# Fitting a minibinder to glutamyl-tRNA amidotransferase

The starting design is a 92-residue minibinder that lays its first helix across a largely helical surface of glutamyl-tRNA amidotransferase from an unclassified Sphingomonas. Its third helix adds a smaller patch of contact.

Target: MAIIIDITDKLTLLRRARRLAKDVQRSQLRMAQGLLQATEDEVKRQMQVLCDQEAGKDEVDAAIEIMPLLTKLLLQRREKLGRLEAEFLGNPYGDVEEE

Starting design: DSEWLLKRLIAALQAFMAFVAPYLPADSRKEILKSYTDEAQKLIEESDPEDRARLQKILDSALESAKEIMKEAIEARIKSGRSREEVEEEEE

Modelled complex:
């Protein structure tokens, strides 16, 4: 929108790019938080099935089958969120790479 | 049967190691792991003698996997900036 009127100012374009990058980082952080929460909820639900003495055999069998995959996914999503949080906080990590 | 109950117990242990253990003091993790191990040993002792060696193999493999899951979960927590404050609150 504003870029049609005056595109010659490199500093203005750099400031806009920086702001857009920050907005993208916020969106990625919120999505990773939501995915991690959903995964945690599913692990909790399946763990409740495993601990319920009155749970049906089919429910328990399904929980046994899926739990290794869920725990692996949980760990992956925790690591992803940690990287995104570090990047957003401006830590001296290598996540602020020259484009 | 004993194998089914053992696999059920193992799945719960995996969830505990990935989900809960990284946020507990080491003594609490050790106590709970011992509780799971003791129950699993009871299941094996109650099984038919011809199955015990096989079931023991299943348990031994599962305990090794659970220790690796816990190690990975603790490392992931430490790498996360969010969990650093929680680690400090775990009173050494």

Along binder helix 1, W4 and R8 meet the target around L50, V60 and D61. A11, A12 and A15 cover a nonpolar stretch including target M47, L50 and M67, while A18 and F19 reach target T71 and L74. On binder helix 3, I69 rests against target L75, and S80 hydrogen-bonds to target E85.

All structures and effects here come from a structure prediction model, so real binding may differ. Each mutant is compared with the parent sequence, the best design so far. Residues belong to the binder unless assigned to the target.

## The loop and helix 3

What follows from P22->Y with Y23->F, in the loop after helix 1?

Prediction: Stability is expected to stay about the same. Y22 rests against target R78, which proline only grazes, while F23 gives up a faint contact with that arginine. The shifts may offset each other.

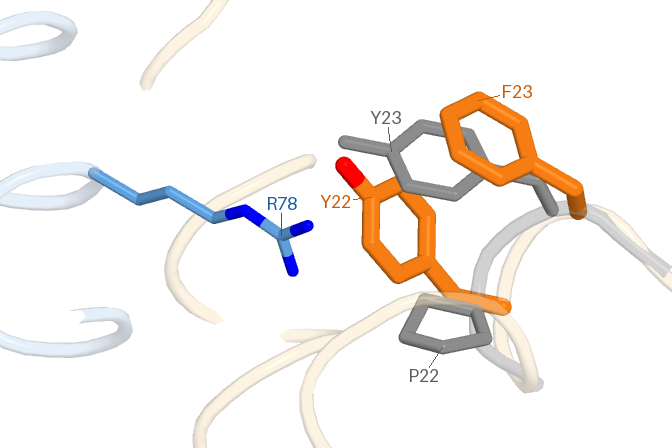
P22->Y and Y23->F beside target R78, with old side chains gray, new ones orange and target residues blue. Each close-up shows one of several predicted models, with close polar atoms joined by dashes; only those that persist from model to model count as bonds in the text.

What does E72->D do in helix 3?

Prediction: Modelled stability is essentially unchanged. Both acids only brush target L75, so shortening the side chain probably has little to disturb.

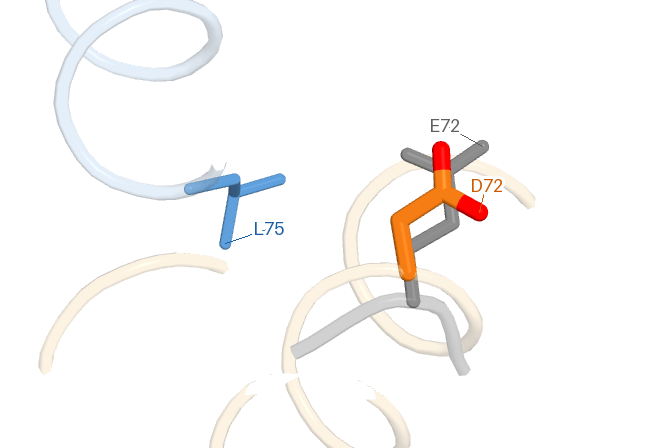
E72->D beside target L75.

## The nonpolar faces of helices 1 and 3

How does the complex respond to A12->L, midway along helix 1?

Prediction: This replacement is predicted to stabilize the complex, and it enters the parent sequence. Alanine reaches only target L50, whereas leucine also meets target M47 and C51, probably burying more of this hydrophobic patch. The F19 backbone also gains a hydrogen bond to target R78.

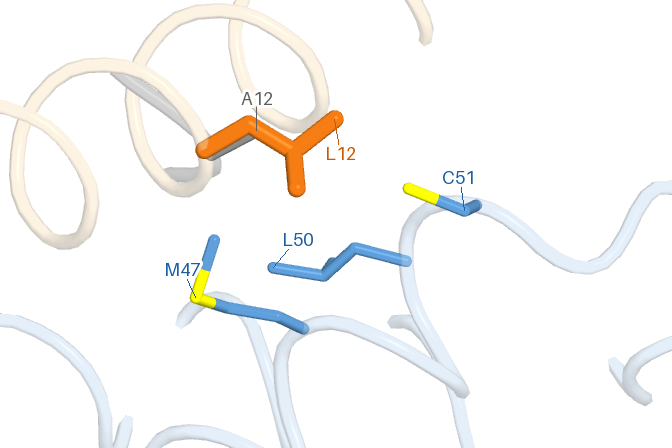
A12->L with target M47, L50 and C51.

What about A76->I in helix 3, with R82->K in the following loop?

Prediction: The pair is predicted to stabilize the complex greatly, and both are carried forward. A76 has no lasting contact, but I76 lies against target L75, R78 and E79, and E72 settles onto target L75. K82 loses a faint contact with target E85. Isoleucine plausibly covers the leucine and the carbon stems of the charged residues, though neither replacement is tested alone.

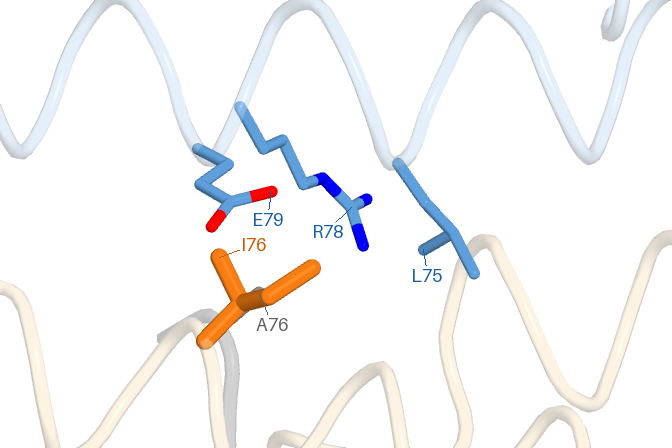
A76->I with target L75, R78 and E79.

## Along helix 1

What happens with W4->R, near the start of the helix?

Prediction: Arginine is predicted to destabilize the complex. Tryptophan lies against target K57 and V60 and hydrogen-bonds to target D61. Arginine forms a salt bridge with that aspartate and bonds to the backbone of target K57, but leaves the valine and brings positive charge near the lysine. Those costs apparently outweigh the gains.

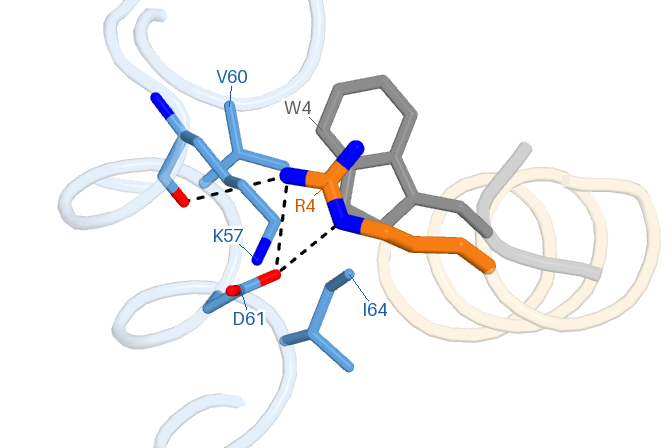
W4->R among target K57, V60, D61 and I64.

How do R8->F and L12->M, one turn apart, fare together?

Prediction: They are predicted to destabilize the complex severely. In the parent sequence, R8 hydrogen-bonds to the target backbone at L50 and D52, which a phenylalanine side chain cannot do, and L12 covers the adjoining hydrophobic patch. The mutant cannot be placed reliably, so losing those bonds is only a possible cause.

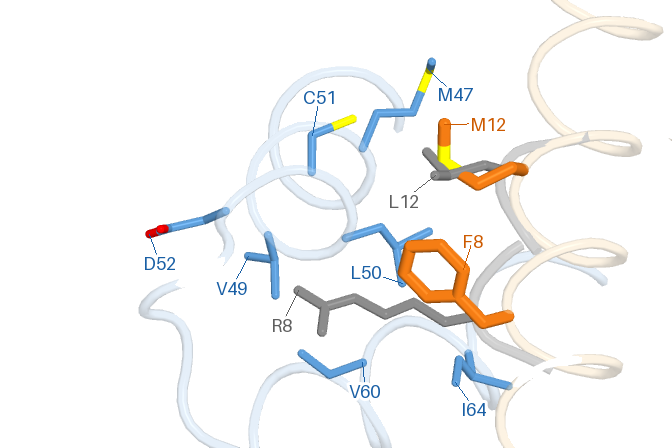
R8->F and L12->M near target M47, L50, C51, D52 and V60.

What comes of two isoleucines, L12->I and F19->I?

Prediction: A less stable complex is expected. I12 keeps target L50 and C51 but loses target M47. I19 meets target V43 and K44, without phenylalanine's contacts to target E40 and L74 or the backbone bond to target R78. Isoleucine branches close to the backbone and may lack the reach for either site.

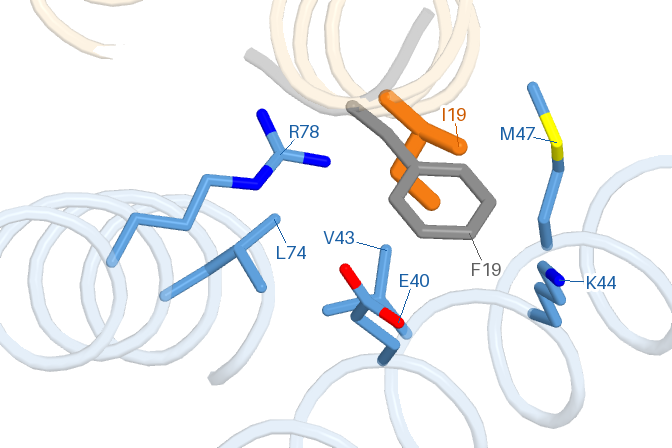
F19->I among target E40, V43, K44, L74 and R78.

Where does A18->L lead when combined with I76->D in helix 3?

Prediction: The model predicts strong destabilization. L18 touches target L74 in place of alanine's contact with target T71 and backbone bond to target R78. D76 forms a salt bridge with that arginine but leaves target L75 and E79, while R8 gains target I64. Crowding at 18 or lost hydrophobic cover at 76 could be responsible.

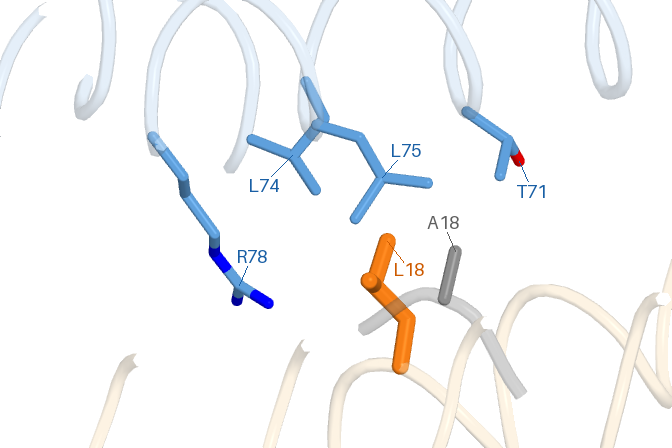
A18->L with target T71, L74, L75 and R78.

What if W4->V accompanies P22->W in the loop?

Prediction: This mutant is predicted to destabilize the complex sharply. V4 makes no lasting contact, and A11 loses target L50 and I64, although W22 now leans on target R78. Valine seems too small to hold down its end of the helix, but the loop replacement may contribute.

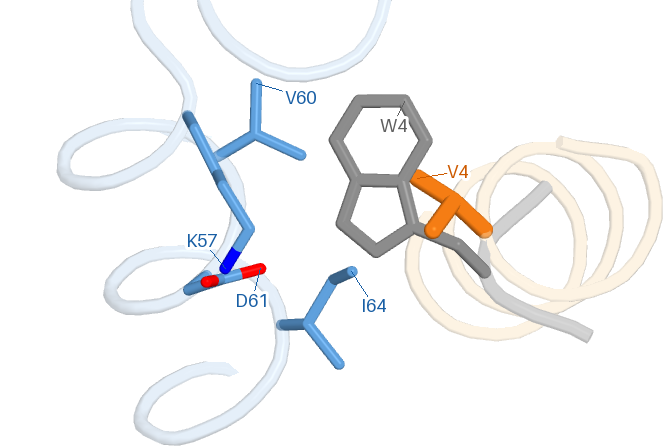
W4->V near target K57, V60, D61 and I64.

## Around target L75 and R78

What does the loop replacement Y23->F do alone?

Prediction: Computed stability holds roughly level. Either ring rests against target R78, suggesting that the hydroxyl adds little.

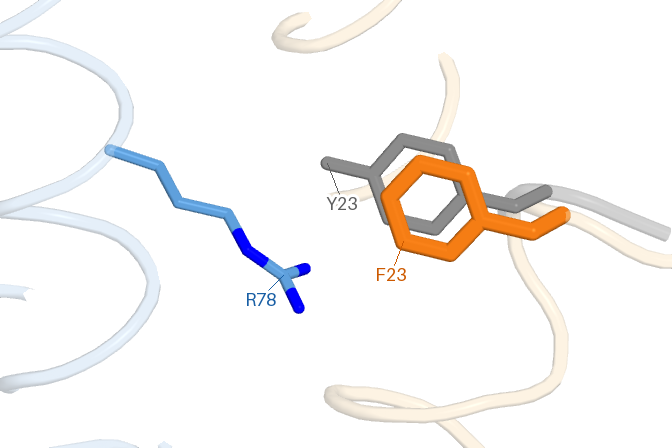
Y23->F beside target R78.

And I69->A, in helix 3?

Prediction: Trimming this side chain is predicted to destabilize the complex. Both residues merely graze target L75, so the contacts do not explain the result. Isoleucine might support the binder's own fold.

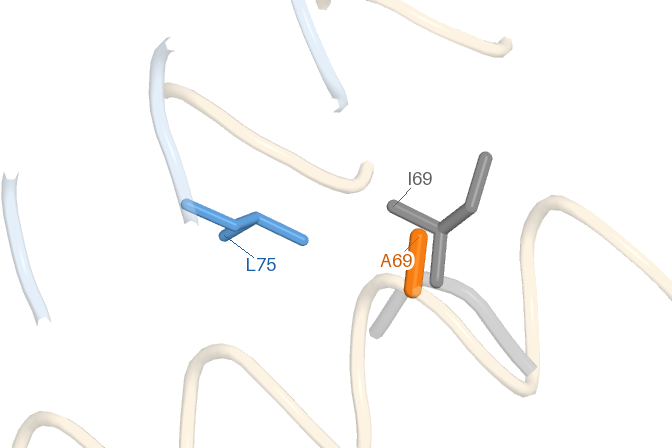
I69->A beside target L75.

## The middle turns of helix 1

What results from R8->I with A15->V?

Prediction: Together they are expected to destabilize the complex. I8 lies against target L50, V60 and I64 but forfeits arginine's bonds to the target backbone. V15 trades target M47 for target V43. Although I69 gains target T71, both A11 and L12 lose contacts, suggesting that helix 1 sits less snugly.

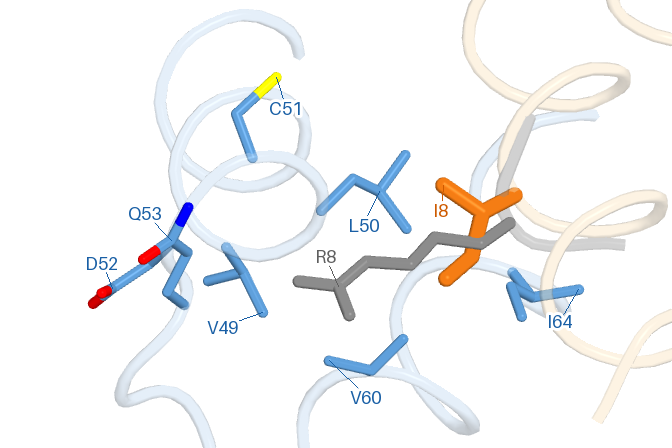
R8->I among target L50, D52, V60 and I64.

How do the polar replacements R8->Q and Q14->K fare?

Prediction: A large loss of stability is predicted. In the parent sequence, R8 bonds to the target backbone and Q14 touches target P68. The mutant's placement is too uncertain to assign new contacts. Glutamine may be too short to stand in for arginine, but K14 cannot be ruled out as a cause.

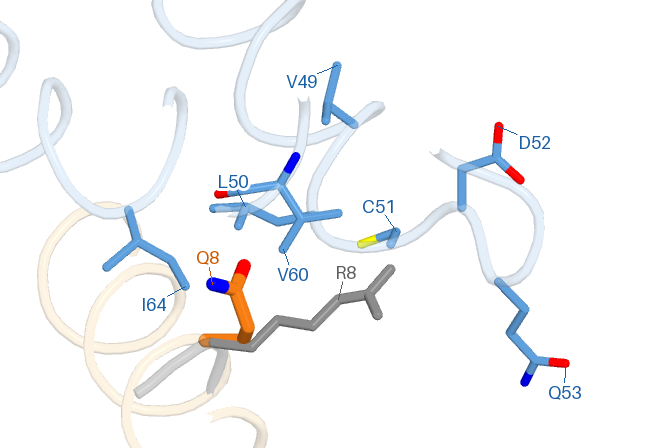
R8->Q, laid onto the parent sequence's pose, near target L50, D52 and V60.

What is the effect of F16->I with E89->K in helix 4?

Prediction: The pair is predicted to stabilize the complex, and both join the parent sequence. F16 has no lasting target contact, I16 only skims target M47, and neither residue at 89 engages the target. These contacts leave the gain unexplained.

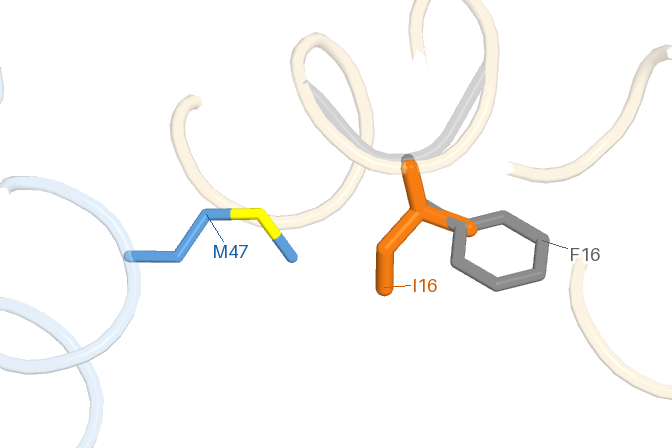
F16->I beside target M47.

## The later turns of helices 1 and 3

What does F19->Y do near the end of helix 1?

Prediction: Little change in stability is expected. Tyrosine retains the contacts with target E40, V43, K44 and L74 and the backbone bond to target R78, so the hydroxyl appears tolerated. Elsewhere, E90 forms a salt bridge with target K22 but nears the like-charged target D95, and E72 approaches target E79.

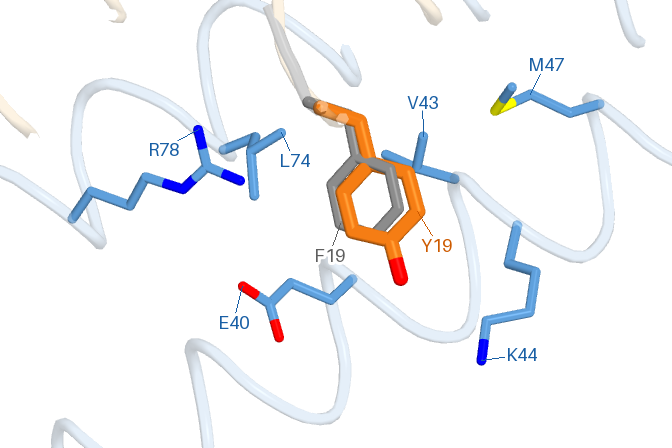
F19->Y among target E40, V43, K44, L74 and R78.

How does S80->N in helix 3 compare?

Prediction: It is predicted to be about neutral. Serine skims target G82 and E85, whereas asparagine rests on that glycine and bonds to the backbone of target R78. Y23 and A73 gain contacts, and K79 pairs with target E79. Exposed polar interactions may barely repay the cost of displacing water.

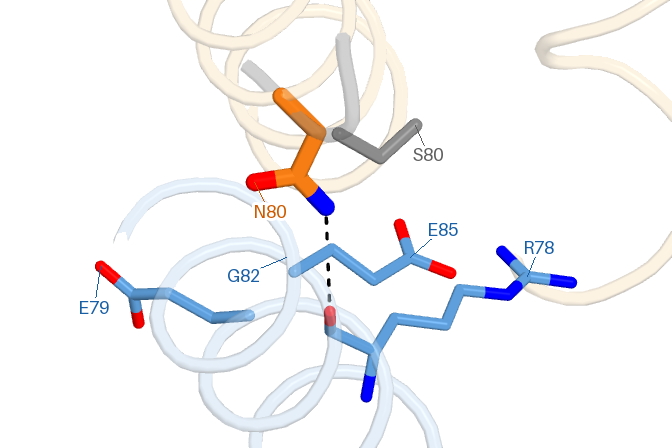
S80->N with target R78, E79, G82 and E85.

What happens when F19->H is paired with A73->Y in helix 3?

Prediction: These replacements are predicted to destabilize the complex greatly. H19 keeps most of phenylalanine's contacts but exchanges target L74 for target M47. Y73 loses alanine's light touch on target L75 and R78, while I69 and K79 gain contacts. A more polar ring may suit position 19 poorly, or tyrosine's bulk may disturb helix 3.

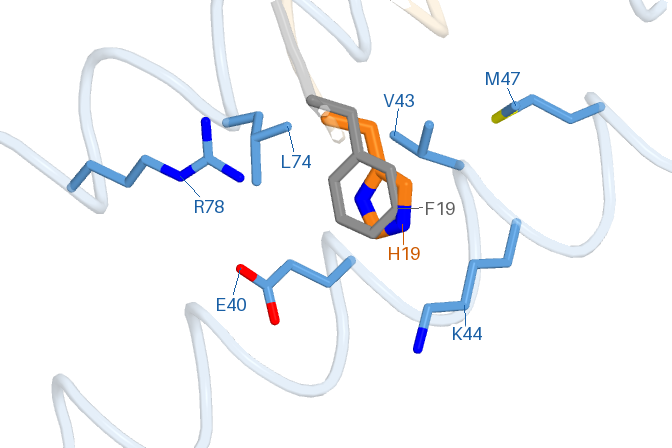
F19->H among target E40, V43, K44, M47 and L74.

What if F19->Y comes with A15->G, a turn earlier?

Prediction: The modelled complex is about as stable as before. Y19 preserves the ring's contacts, while G15 only brushes target M47, M67 and their neighbours. Alanine's firmer contact with those methionines appears dispensable.

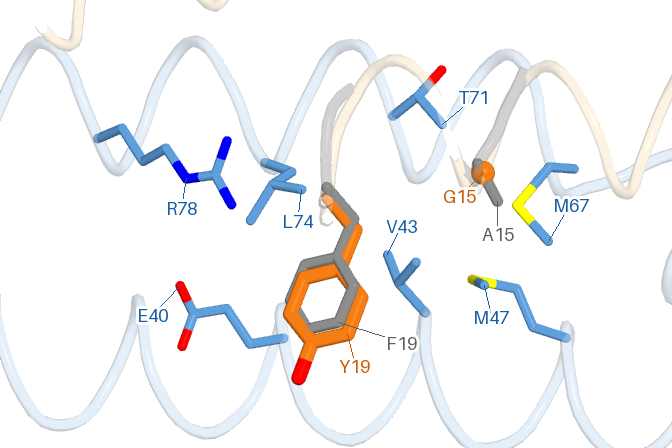
F19->Y and A15->G with target E40, V43, M47, M67 and L74.

And A15->G with the charge reversal E72->K?

Prediction: No clear shift in stability is predicted. Glycine again loosens contact with target M47 and M67. K72 lies against target L75 as glutamate does, suggesting that the carbon stem matters more there than the charge.

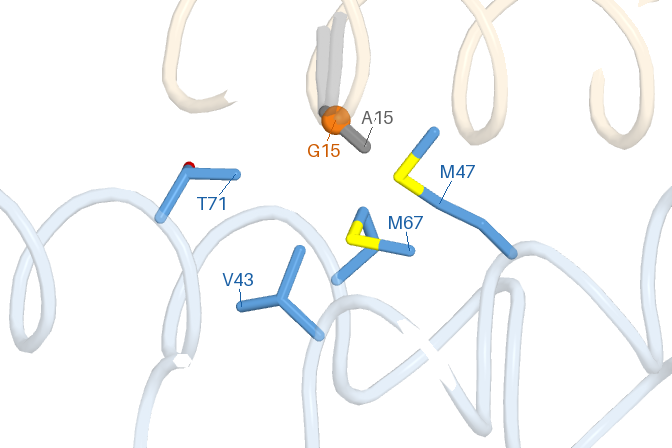
A15->G near target V43, M47, M67 and T71.

## The whole interface

The best design carries A12->L, F16->I, A76->I, R82->K and E89->K. It is predicted to form a far more stable complex than the starting design, with a confidently modelled interface.

Final design: DSEWLLKRLIALLQAIMAFVAPYLPADSRKEILKSYTDEAQKLIEESDPEDRARLQKILDSALESAKEIMKEAIEIRIKSGKSREEVEKEEE

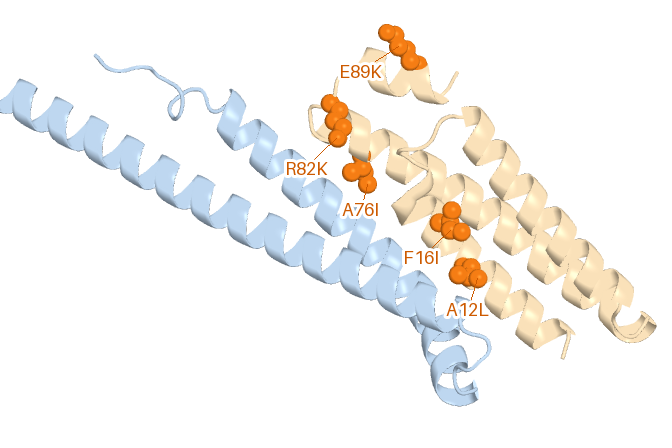
The final complex, with the target pale blue, the binder pale orange and side chains that differ from the start as orange spheres.

The predictions favor hydrophobic side chains that span the target's two patches: leucine at binder position 12 against target M47, L50 and C51, and probably isoleucine at 76 against target L75, R78 and E79. Along helix 1, they favor tryptophan at 4 for combined packing and hydrogen bonding, arginine at 8 to reach the target backbone, and phenylalanine or tyrosine at 19. Small residues suit 15 and probably 18. I69 and the I16 and K89 pair are also favored, for unclear reasons, while positions 23, 72 and 80 tolerate the replacements tried.

The predictions argue against arginine at 4 and alanine at 69. Paired replacements also caution against removing R8, or using valine at 4, isoleucine or histidine at 19, or aspartate at 76. At both 4 and 76, mutants that trade hydrophobic contact for a salt bridge are predicted to destabilize the complex.